The target is the bacterial 50S ribosomal protein L30: MSGVNKTNGGVIAHALQRLRNQYGFKGSDKEARRLLGICRKVAGNTDKILISSKSLKAHGISAEKLKKLGIPDGKLFAIISRGVVISVMEVAEFRKRNK

The starting design is an 88-residue minibinder: SEKEIKKLVEIFARKLRNAKSSKELLKIIREVIKNSKGFNRDNFLLLMDVIGLQRKKVSKEEKKEFNKLADEFEHLLFKAVMKEEKAQ

A model of the two together, with the target as the first chain:
């Protein structure tokens, strides 16, 4: 436990990197960590959560906000292991890896 | 052994953090991938986070290669996560 979760809000830098570099995230690092931190909280015990306005509306993440941030609504998973966001990937990519 | 792997992981983390150039960083990442046999989820996660933090050191010319290597290592992390879940 100690040393593994030294990321702010339980999000490793690699996950932020994929969000910014592969999916065109238009916000600051702080905004990215907040978004993925919300995903972590909403996911609870699950290993993934869809980054969507439906999933995240209760935490102030609307379809309009996702559009402003450059995130395609409902097309990306945040991948979570034991409470840490370890990656972000397209639903199709996740399904391919999980087969 | 698990003790030997933990030592190796800490050595790699230090080498990654201390890399002085983009080319040196990429060389170390390749070494990490090559020597990752036996790493568990926690080992992969620690190193993946360290690698991600080093991205600001990567030259413009080498960002694409960095992204490629980071994704390759992330695939290994993903496999370790899935293996751990099945064992539980």
């Amino acid at each position: 436990m100690s040393g593994v979760n030294k990321t702010n809000g339980g999000v490793i830098a690699h996950a932020l990197q994929r969000l910014r570099n592969q999916y065109g995230f238009k916000g600051s690092d702080k905004e990215a960590r907040r978004l993925l931190g919300i995903c972590r909280k909403v996911a609870g015990n699950t290993d993934k959560i869809l980054i969507s306005s439906k999933s995240l509306k209760a935490h102030g993440i609307s379809a309009e906000k996702l559009k402003k941030l450059g995130i395609p609504d409902g097309k990306l998973f945040a991948i979570i292991s034991r409470g840490v966001v370890i990656s972000v990937m397209e639903v199709a990519e996740f399904r391919k890896r999980n087969k | 052994s698990e003790k030997e792997i933990k030592k190796l992981v800490e050595i790699f983390a230090r080498k990654l953090r201390n890399a002085k150039s983009s080319k040196e960083l990429l060389k170390i990442i390749r070494e990490v991938i090559k020597n990752s046999k036996g790493f568990n989820r926690d080992n992969f996660l620690l190193l993946m986070d360290v690698i991600g933090l080093q991205r600001k050191k990567v030259s413009k010319e080498e960002k694409k290669e960095f992204n490629k290597l980071a994704d390759e290592f992330e695939h290994l992390l993903f496999k370790a996560v899935m293996k751990e879940e099945k064992a539980q």

The site combines nonpolar target side chains, including Ile12, Ile86 and Met89, with polar ones such as His14, Gln17, Asn21 and Ser87. Its charged residues include Arg18, Arg82, Arg97 and Asp47. The binder meets this surface with helices 3 and 4.

Nothing here is measured in a lab: every structure and every outcome is a computed prediction. Each design applies its substitutions to the running best, which is initially the starting design.

## Design 1: A70P

Problem: Is the A70P variant predicted to bind the target better or worse than the running best?

Solution: Worse, so it is set aside. The binder's Ala70, in helix 4, only grazes target His14, yet with proline there the binder cannot be placed reliably. Proline lacks the backbone NH that a helix uses for hydrogen bonding, so the likely cost is a distorted helix.

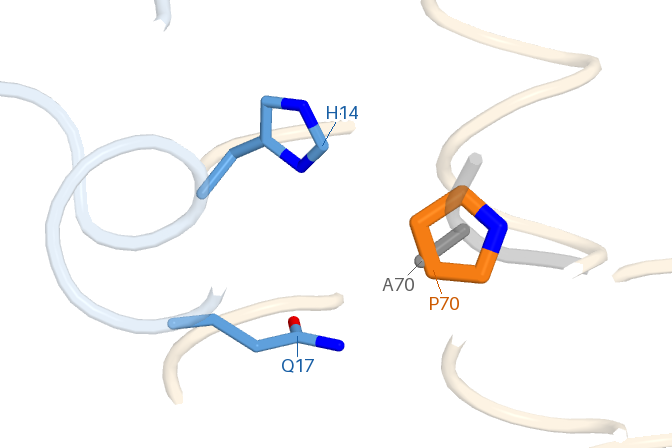
A70P near target His14 and Gln17, with the old side chain in gray, the new one in orange and target residues in blue. The close-ups each come from a single predicted structure, whose polar contacts are dashed; only those that persist from model to model count as bonds in the text.

## Design 2: D49Y

Problem: Does D49Y make the modelled binder–target association less stable?

Solution: Yes, it is predicted to be far less stable, and the substitution is dropped. Asp49, in binder helix 3, rests against target Ile12 and hydrogen-bonds to the backbone of target Ala13. The variant has no dependable bound arrangement. A bulky tyrosine probably cannot fit where the short carboxylate reaches the backbone.

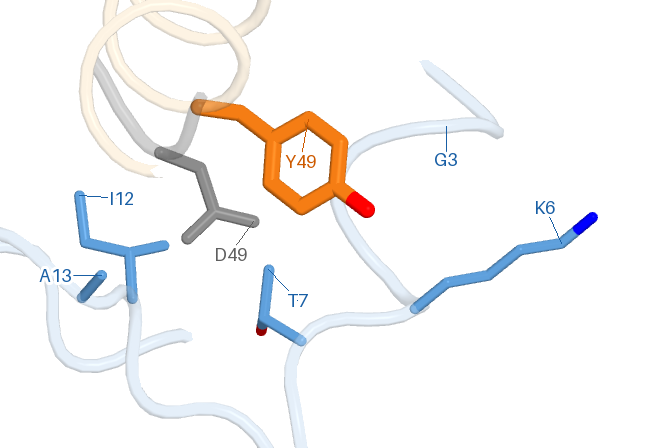
D49Y beside target Gly3, Lys6, Thr7, Ile12 and Ala13.

## Design 3: R55V+E74K

Problem: Is R55V+E74K predicted to be affinity-enhancing, affinity-reducing or affinity-neutral?

Solution: Strongly affinity-reducing in the prediction, so neither substitution is kept. Binder Arg55, in helix 3, lies against target Gln17 and Asn21, hydrogen-bonding to the latter. Binder Glu74, in helix 4, touches target His14, hydrogen-bonds to Ser87 and forms a salt bridge with Arg97. No convincing complex emerges for the variant. Lysine may repel that arginine and valine may lack reach, but their effects cannot be separated.

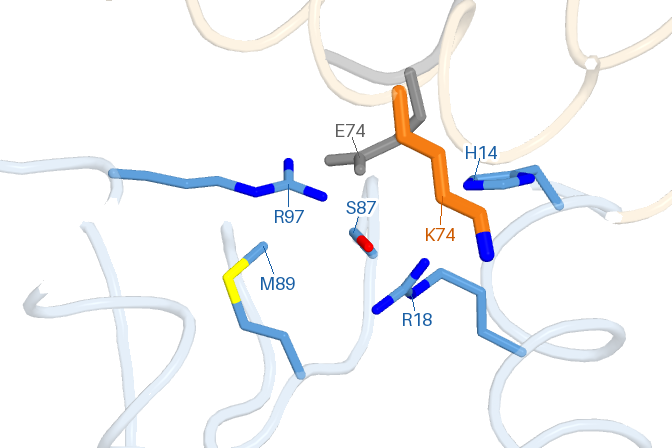
E74K, overlaid on the earlier design's pose, with target His14, Arg18, Ser87 and Arg97.

## Design 4: D71K

Problem: Should we expect D71K to bind better or worse than the running best?

Solution: Neither; predicted binding is about the same, and Asp71 stays. This binder helix 4 residue forms a salt bridge with target Arg18, whereas lysine puts a positive charge near both Arg18 and Arg97. The binder shifts: among other changes, its Leu45 leaves target Ile12 and Ile86 for Arg82. The rearrangement may offset the charge reversal.

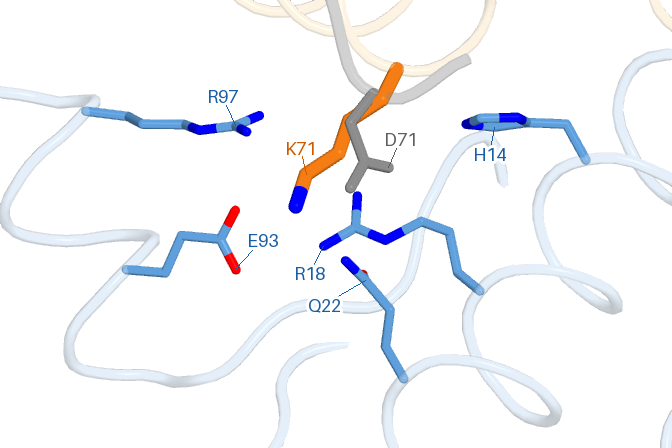
D71K among target His14, Arg18, Gln22, Glu93 and Arg97.

## Design 5: H75D

Problem: Does H75D destabilise the predicted complex?

Solution: No, the modelled association becomes more stable, and this is the new running best. His75, in binder helix 4, merely leans on target Arg97, while aspartate forms a salt bridge with it. Binder Asp71 also gains a backbone hydrogen bond with that arginine. Giving its positive charge another acidic partner plausibly explains the gain.

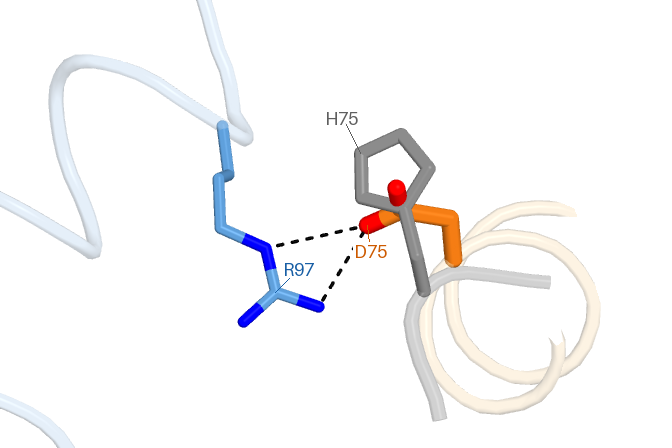
H75D beside target Arg97.

## Design 6: R55Y

Problem: Does R55Y enhance predicted affinity, reduce it or leave it unchanged?

Solution: It enhances predicted affinity and joins H75D in the running best. Tyrosine lies against target Gln17 and Asn21, just as the binder's arginine does. Elsewhere, binder Asp71 gains a salt bridge with target Arg97, and binder Phe78 loses touch with target Ser87. The flat ring may suit the two amides better than a flexible chain, though the local contacts do not settle the cause.

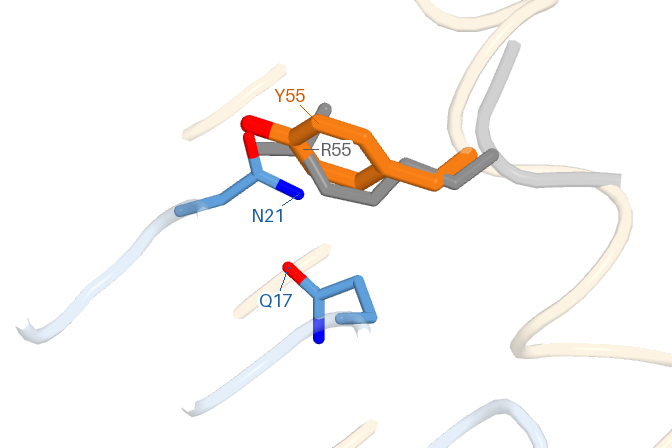
R55Y beside target Gln17 and Asn21.

## Design 7: D71A+E74P

Problem: Is modelled binding better or worse with D71A+E74P?

Solution: Far worse, and the running best stands. The binder's Asp71 and Glu74 each now form salt bridges with target Arg18 and Arg97, and Glu74 also hydrogen-bonds to target His14 and Ser87. The variant's position on the target is uncertain. Removing these acids and putting proline into helix 4 could both contribute.

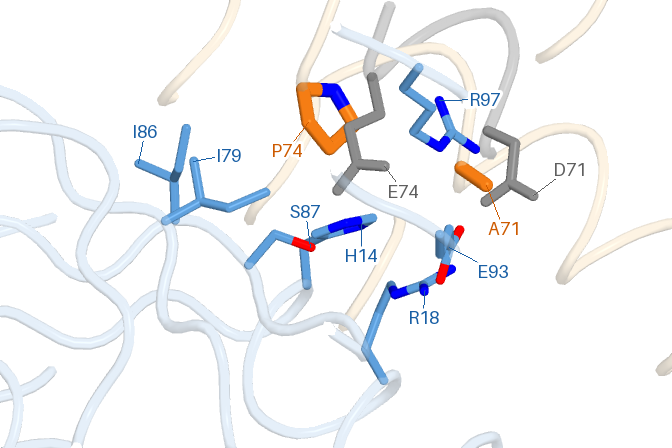
D71A+E74P with target residues including His14, Arg18, Ser87 and Arg97.

## Design 8: E74G

Problem: Is the computed association less stable with E74G?

Solution: Yes, far less, so the binder keeps Glu74. Glycine only brushes target His14 and has no side chain to supply the hydrogen bonds or salt bridges. Binder Phe78 picks up contacts with target Phe94 and Arg97, while binder Asp71 loses some with Arg97. The missing carboxylate is the likely cause, perhaps compounded by glycine loosening the helix.

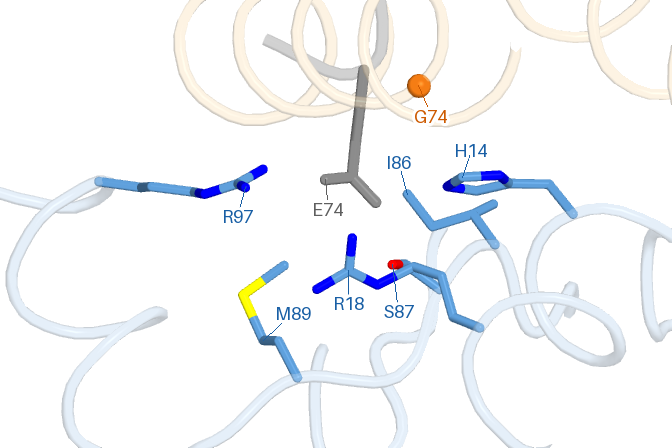
E74G with target His14, Arg18, Ser87 and Arg97.

## Design 9: E74A+L77I

Problem: How would you categorise the predicted effect of E74A+L77I on affinity: enhancing, reducing or neutral?

Solution: Strongly reducing, and the pair is discarded. Binder Leu77, in helix 4, sits against target Ile86 in the running best, but the variant gives no trustworthy complex to inspect. Alanine suits a helix yet cannot replace the polar bonds of binder Glu74. That loss may suffice, leaving the effect of isoleucine unknown.

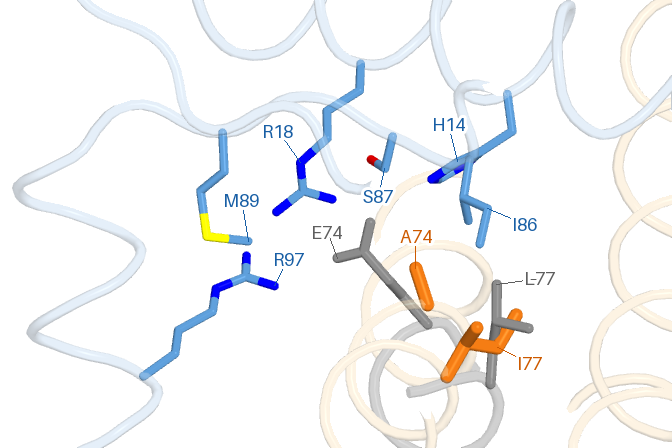
E74A+L77I with target His14, Arg18, Ile86, Ser87 and Arg97.

## Design 10: L45Y+Y55L

Problem: Is L45Y+Y55L expected to bind better or worse than the running best?

Solution: Far worse, so neither substitution carries forward. In helix 3, binder Leu45 nestles against target Val4 and Ile86, and binder Tyr55 covers target Gln17 and Asn21. The variant finds no clear placement. Tyrosine may crowd the nonpolar patch, leucine may cover the amides poorly, or both.

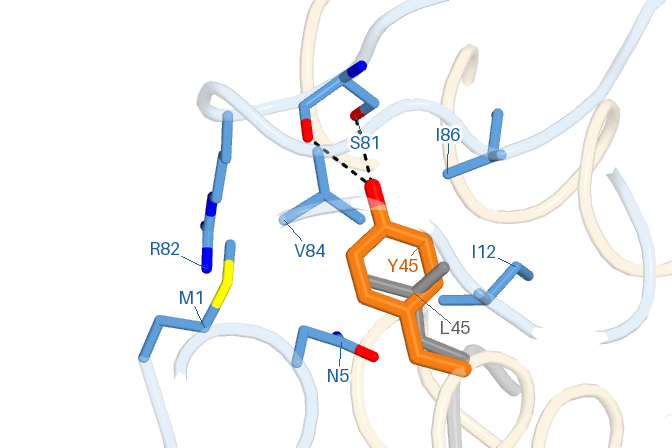
L45Y with target residues including Ile12, Ser81, Arg82 and Ile86.

## Design 11: L53S

Problem: Does L53S make the modelled association less stable?

Solution: No, predicted stability is about the same, and Leu53 remains. This binder helix 3 residue touches target Ala13, which the smaller, polar serine hardly reaches. That contact seems to contribute little.

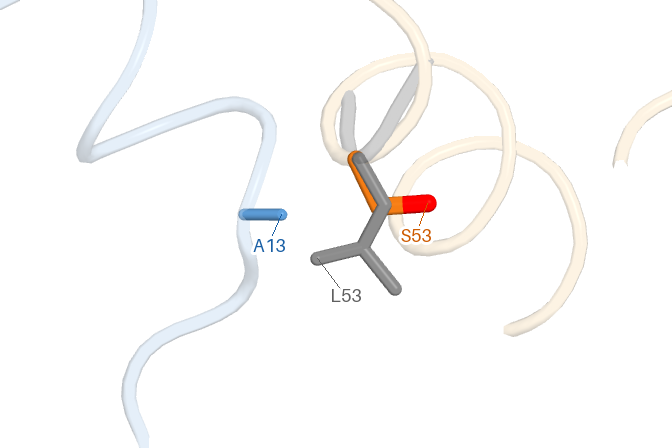
L53S beside target Ala13.

## Design 12: L45G+D71E

Problem: Is L45G+D71E computed to be affinity-enhancing, affinity-reducing or affinity-neutral?

Solution: Computed affinity falls sharply, and the pair is dropped. Glycine gives up the binder's nonpolar contact with target Val4 and Ile86. Binder Glu71 keeps the salt bridge with target Arg18 but loses the hold on Arg97, despite having the same charge as aspartate. Either loss could matter, although the earlier tolerance of D71K makes the glycine a reasonable suspect.

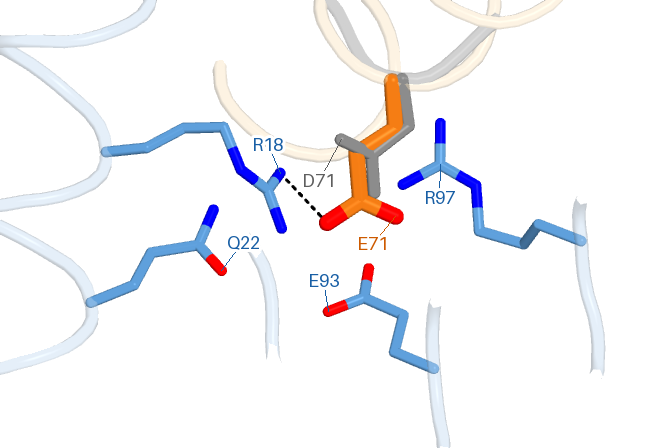
D71E among target Arg18, Gln22, Glu93 and Arg97.

## Design 13: L45I

Problem: Is predicted binding better or worse with L45I?

Solution: Neither; it is about the same, so the running best is unchanged. Isoleucine retains contact with target Ile86 but not Val4, and binder Arg41 loses its hydrogen bond to the backbone of target Ser81. A nonpolar side chain of the same size appears sufficient here, even with different branching.

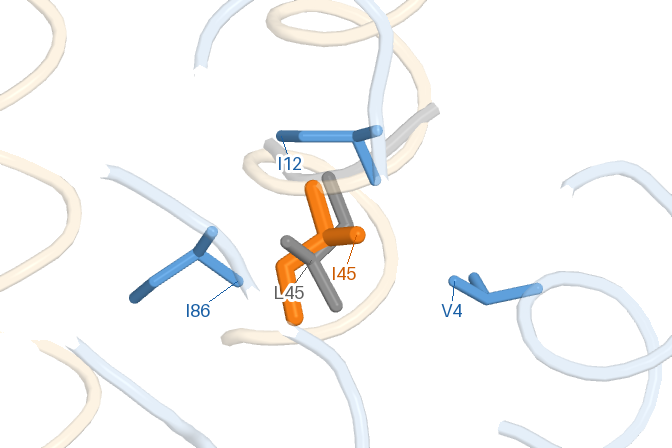
L45I beside target Val4, Ile12 and Ile86.

## Design 14: G52A+D75E

Problem: Does G52A+D75E weaken the predicted association?

Solution: Yes, greatly, and neither substitution is kept. Binder Gly52, in helix 3, skims target Ala13, His14 and Gln17, whereas alanine presses against the first two. Binder Glu75 fails to keep aspartate's salt bridge with target Arg97, and binder Asp71 loses its own bridge to that arginine. The added methyl may act as a wedge, or the longer acid may be misaligned; this pair cannot tell us which.

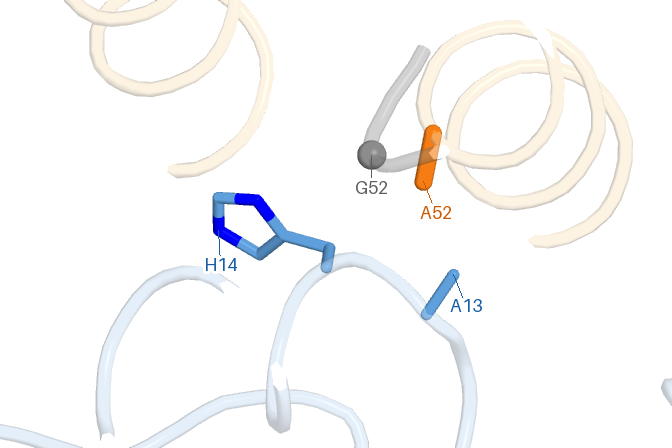
G52A beside target Ala13 and His14.

## Design 15: F66M

Problem: Is the predicted effect of F66M on affinity enhancing, reducing or neutral?

Solution: Strongly reducing, so Phe66 stays. This binder helix 4 residue makes only glancing contact with target Gln17, and methionine has no consistent target partner. The contacts do not explain so large a drop. The ring might support the binder's own fold.

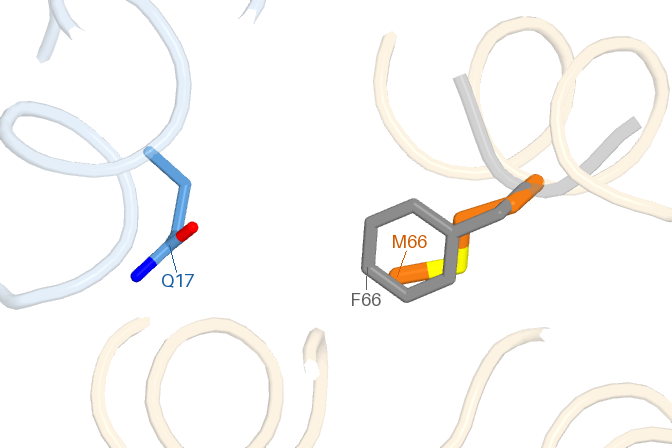
F66M near target Gln17.

## Design 16: E74L

Problem: Is the E74L variant modelled to bind better or worse than the running best?

Solution: Far worse, and it is set aside. Leucine still touches target His14, Arg18, Ser87 and Arg97, but its side chain forms no hydrogen bonds or salt bridges. A new hydrogen bond from binder Tyr55 to target Asn21 does not rescue it. Together with E74G, this suggests that the polar pocket needs a carboxylate and that filling the space is not enough.

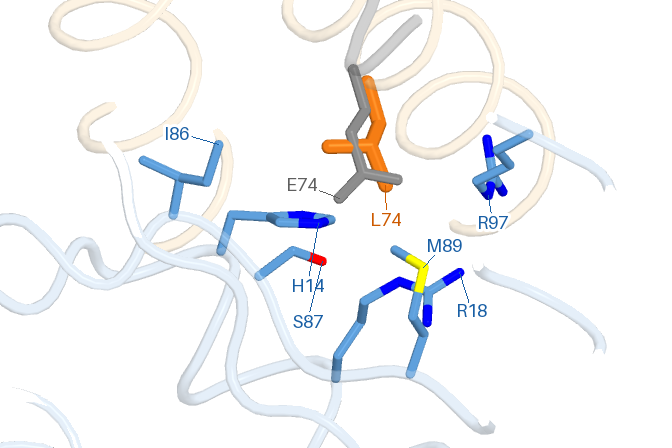
E74L among target His14, Arg18, Ser87 and Arg97.

## Design 17: D42E+M48E

Problem: Does D42E+M48E lower the computed stability of the complex?

Solution: Yes, by a large margin, so the running best holds. In helix 3, binder Asp42 forms a salt bridge with target Arg82, and binder Met48 lies against target Ile12 and His14. The variant has no well-defined binding mode. Burying a charge beside isoleucine could be costly, and lengthening the acid could upset the bridge, but neither is tested alone.

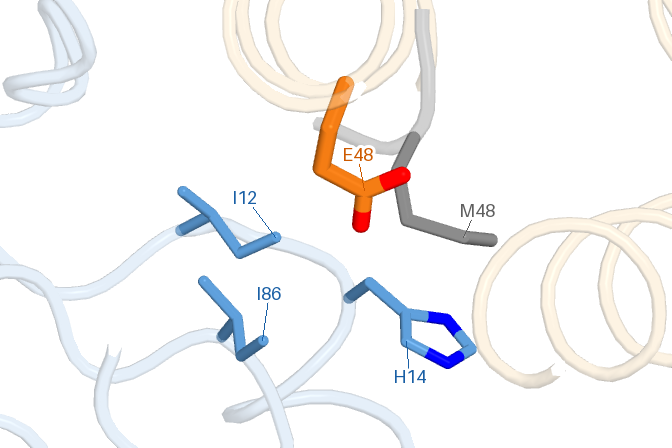
M48E beside target Ile12, His14 and Ile86.

## Design 18: L45I+E85K

Problem: Is L45I+E85K predicted to be affinity-enhancing, affinity-reducing or affinity-neutral?

Solution: Affinity-enhancing in the prediction, and both substitutions enter the running best. Binder Glu85, in helix 4, faces the similarly negative target Asp47, and lysine turns that mismatch into a salt bridge. Binder Ile45 again touches target Ile86. Since L45I alone makes little difference on the same background, E85K probably supplies the gain.

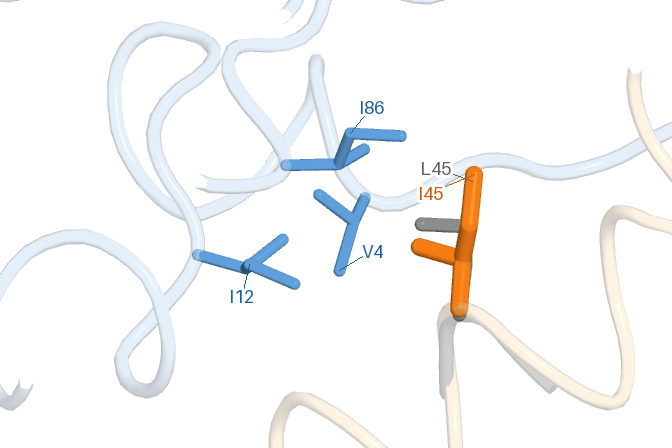
L45I with target Val4, Ile12 and Ile86.

## The overall best design

The overall best carries L45I+R55Y+H75D+E85K: SEKEIKKLVEIFARKLRNAKSSKELLKIIREVIKNSKGFNRDNFILLMDVIGLQYKKVSKEEKKEFNKLADEFEDLLFKAVMKEKKAQ

It is predicted to bind far better than the starting design, and its interface is modelled with confidence.

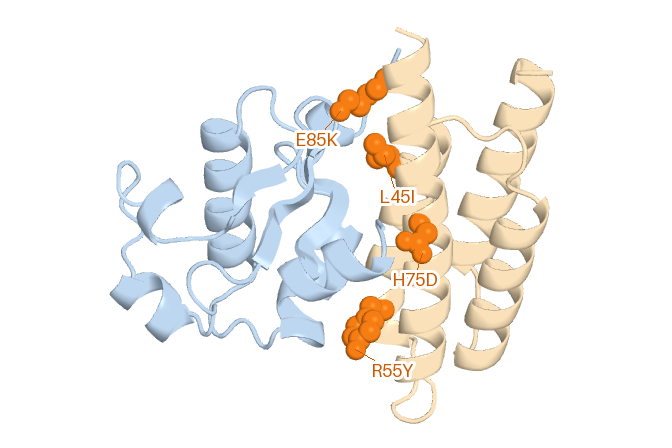
The whole final complex, with the target in pale blue, the binder in pale orange and the side chains changed by L45I+R55Y+H75D+E85K as orange spheres.

## What this target wants from a binder

The predictions favor matched charges along binder helix 4. Glu74 has the strongest support, bonding to target His14, Ser87, Arg18 and Arg97; every design that replaces it fares far worse. Binder Asp75 suits target Arg97, and binder Lys85 suits target Asp47. Binder Asp71 joins the arginine network, though the starting design tolerates its reversal. Binder Asp42 and Glu84 pair with target Arg82, but their individual worth is untested.

Along binder helix 3, the predictions favor leucine or isoleucine at 45 against target Ile86, a compact aspartate at 49 by the backbone of target Ala13, and tyrosine at 55 over target Gln17 and Asn21. Position 53 accepts serine. Keeping binder Met48, Gly52 and Leu77 is prudent, though that evidence comes only from paired substitutions.

The predictions argue against proline in binder helix 4, a bulky ring at 49, losing the acid at 74, and exchanging Phe66 for methionine, however little it touches the target.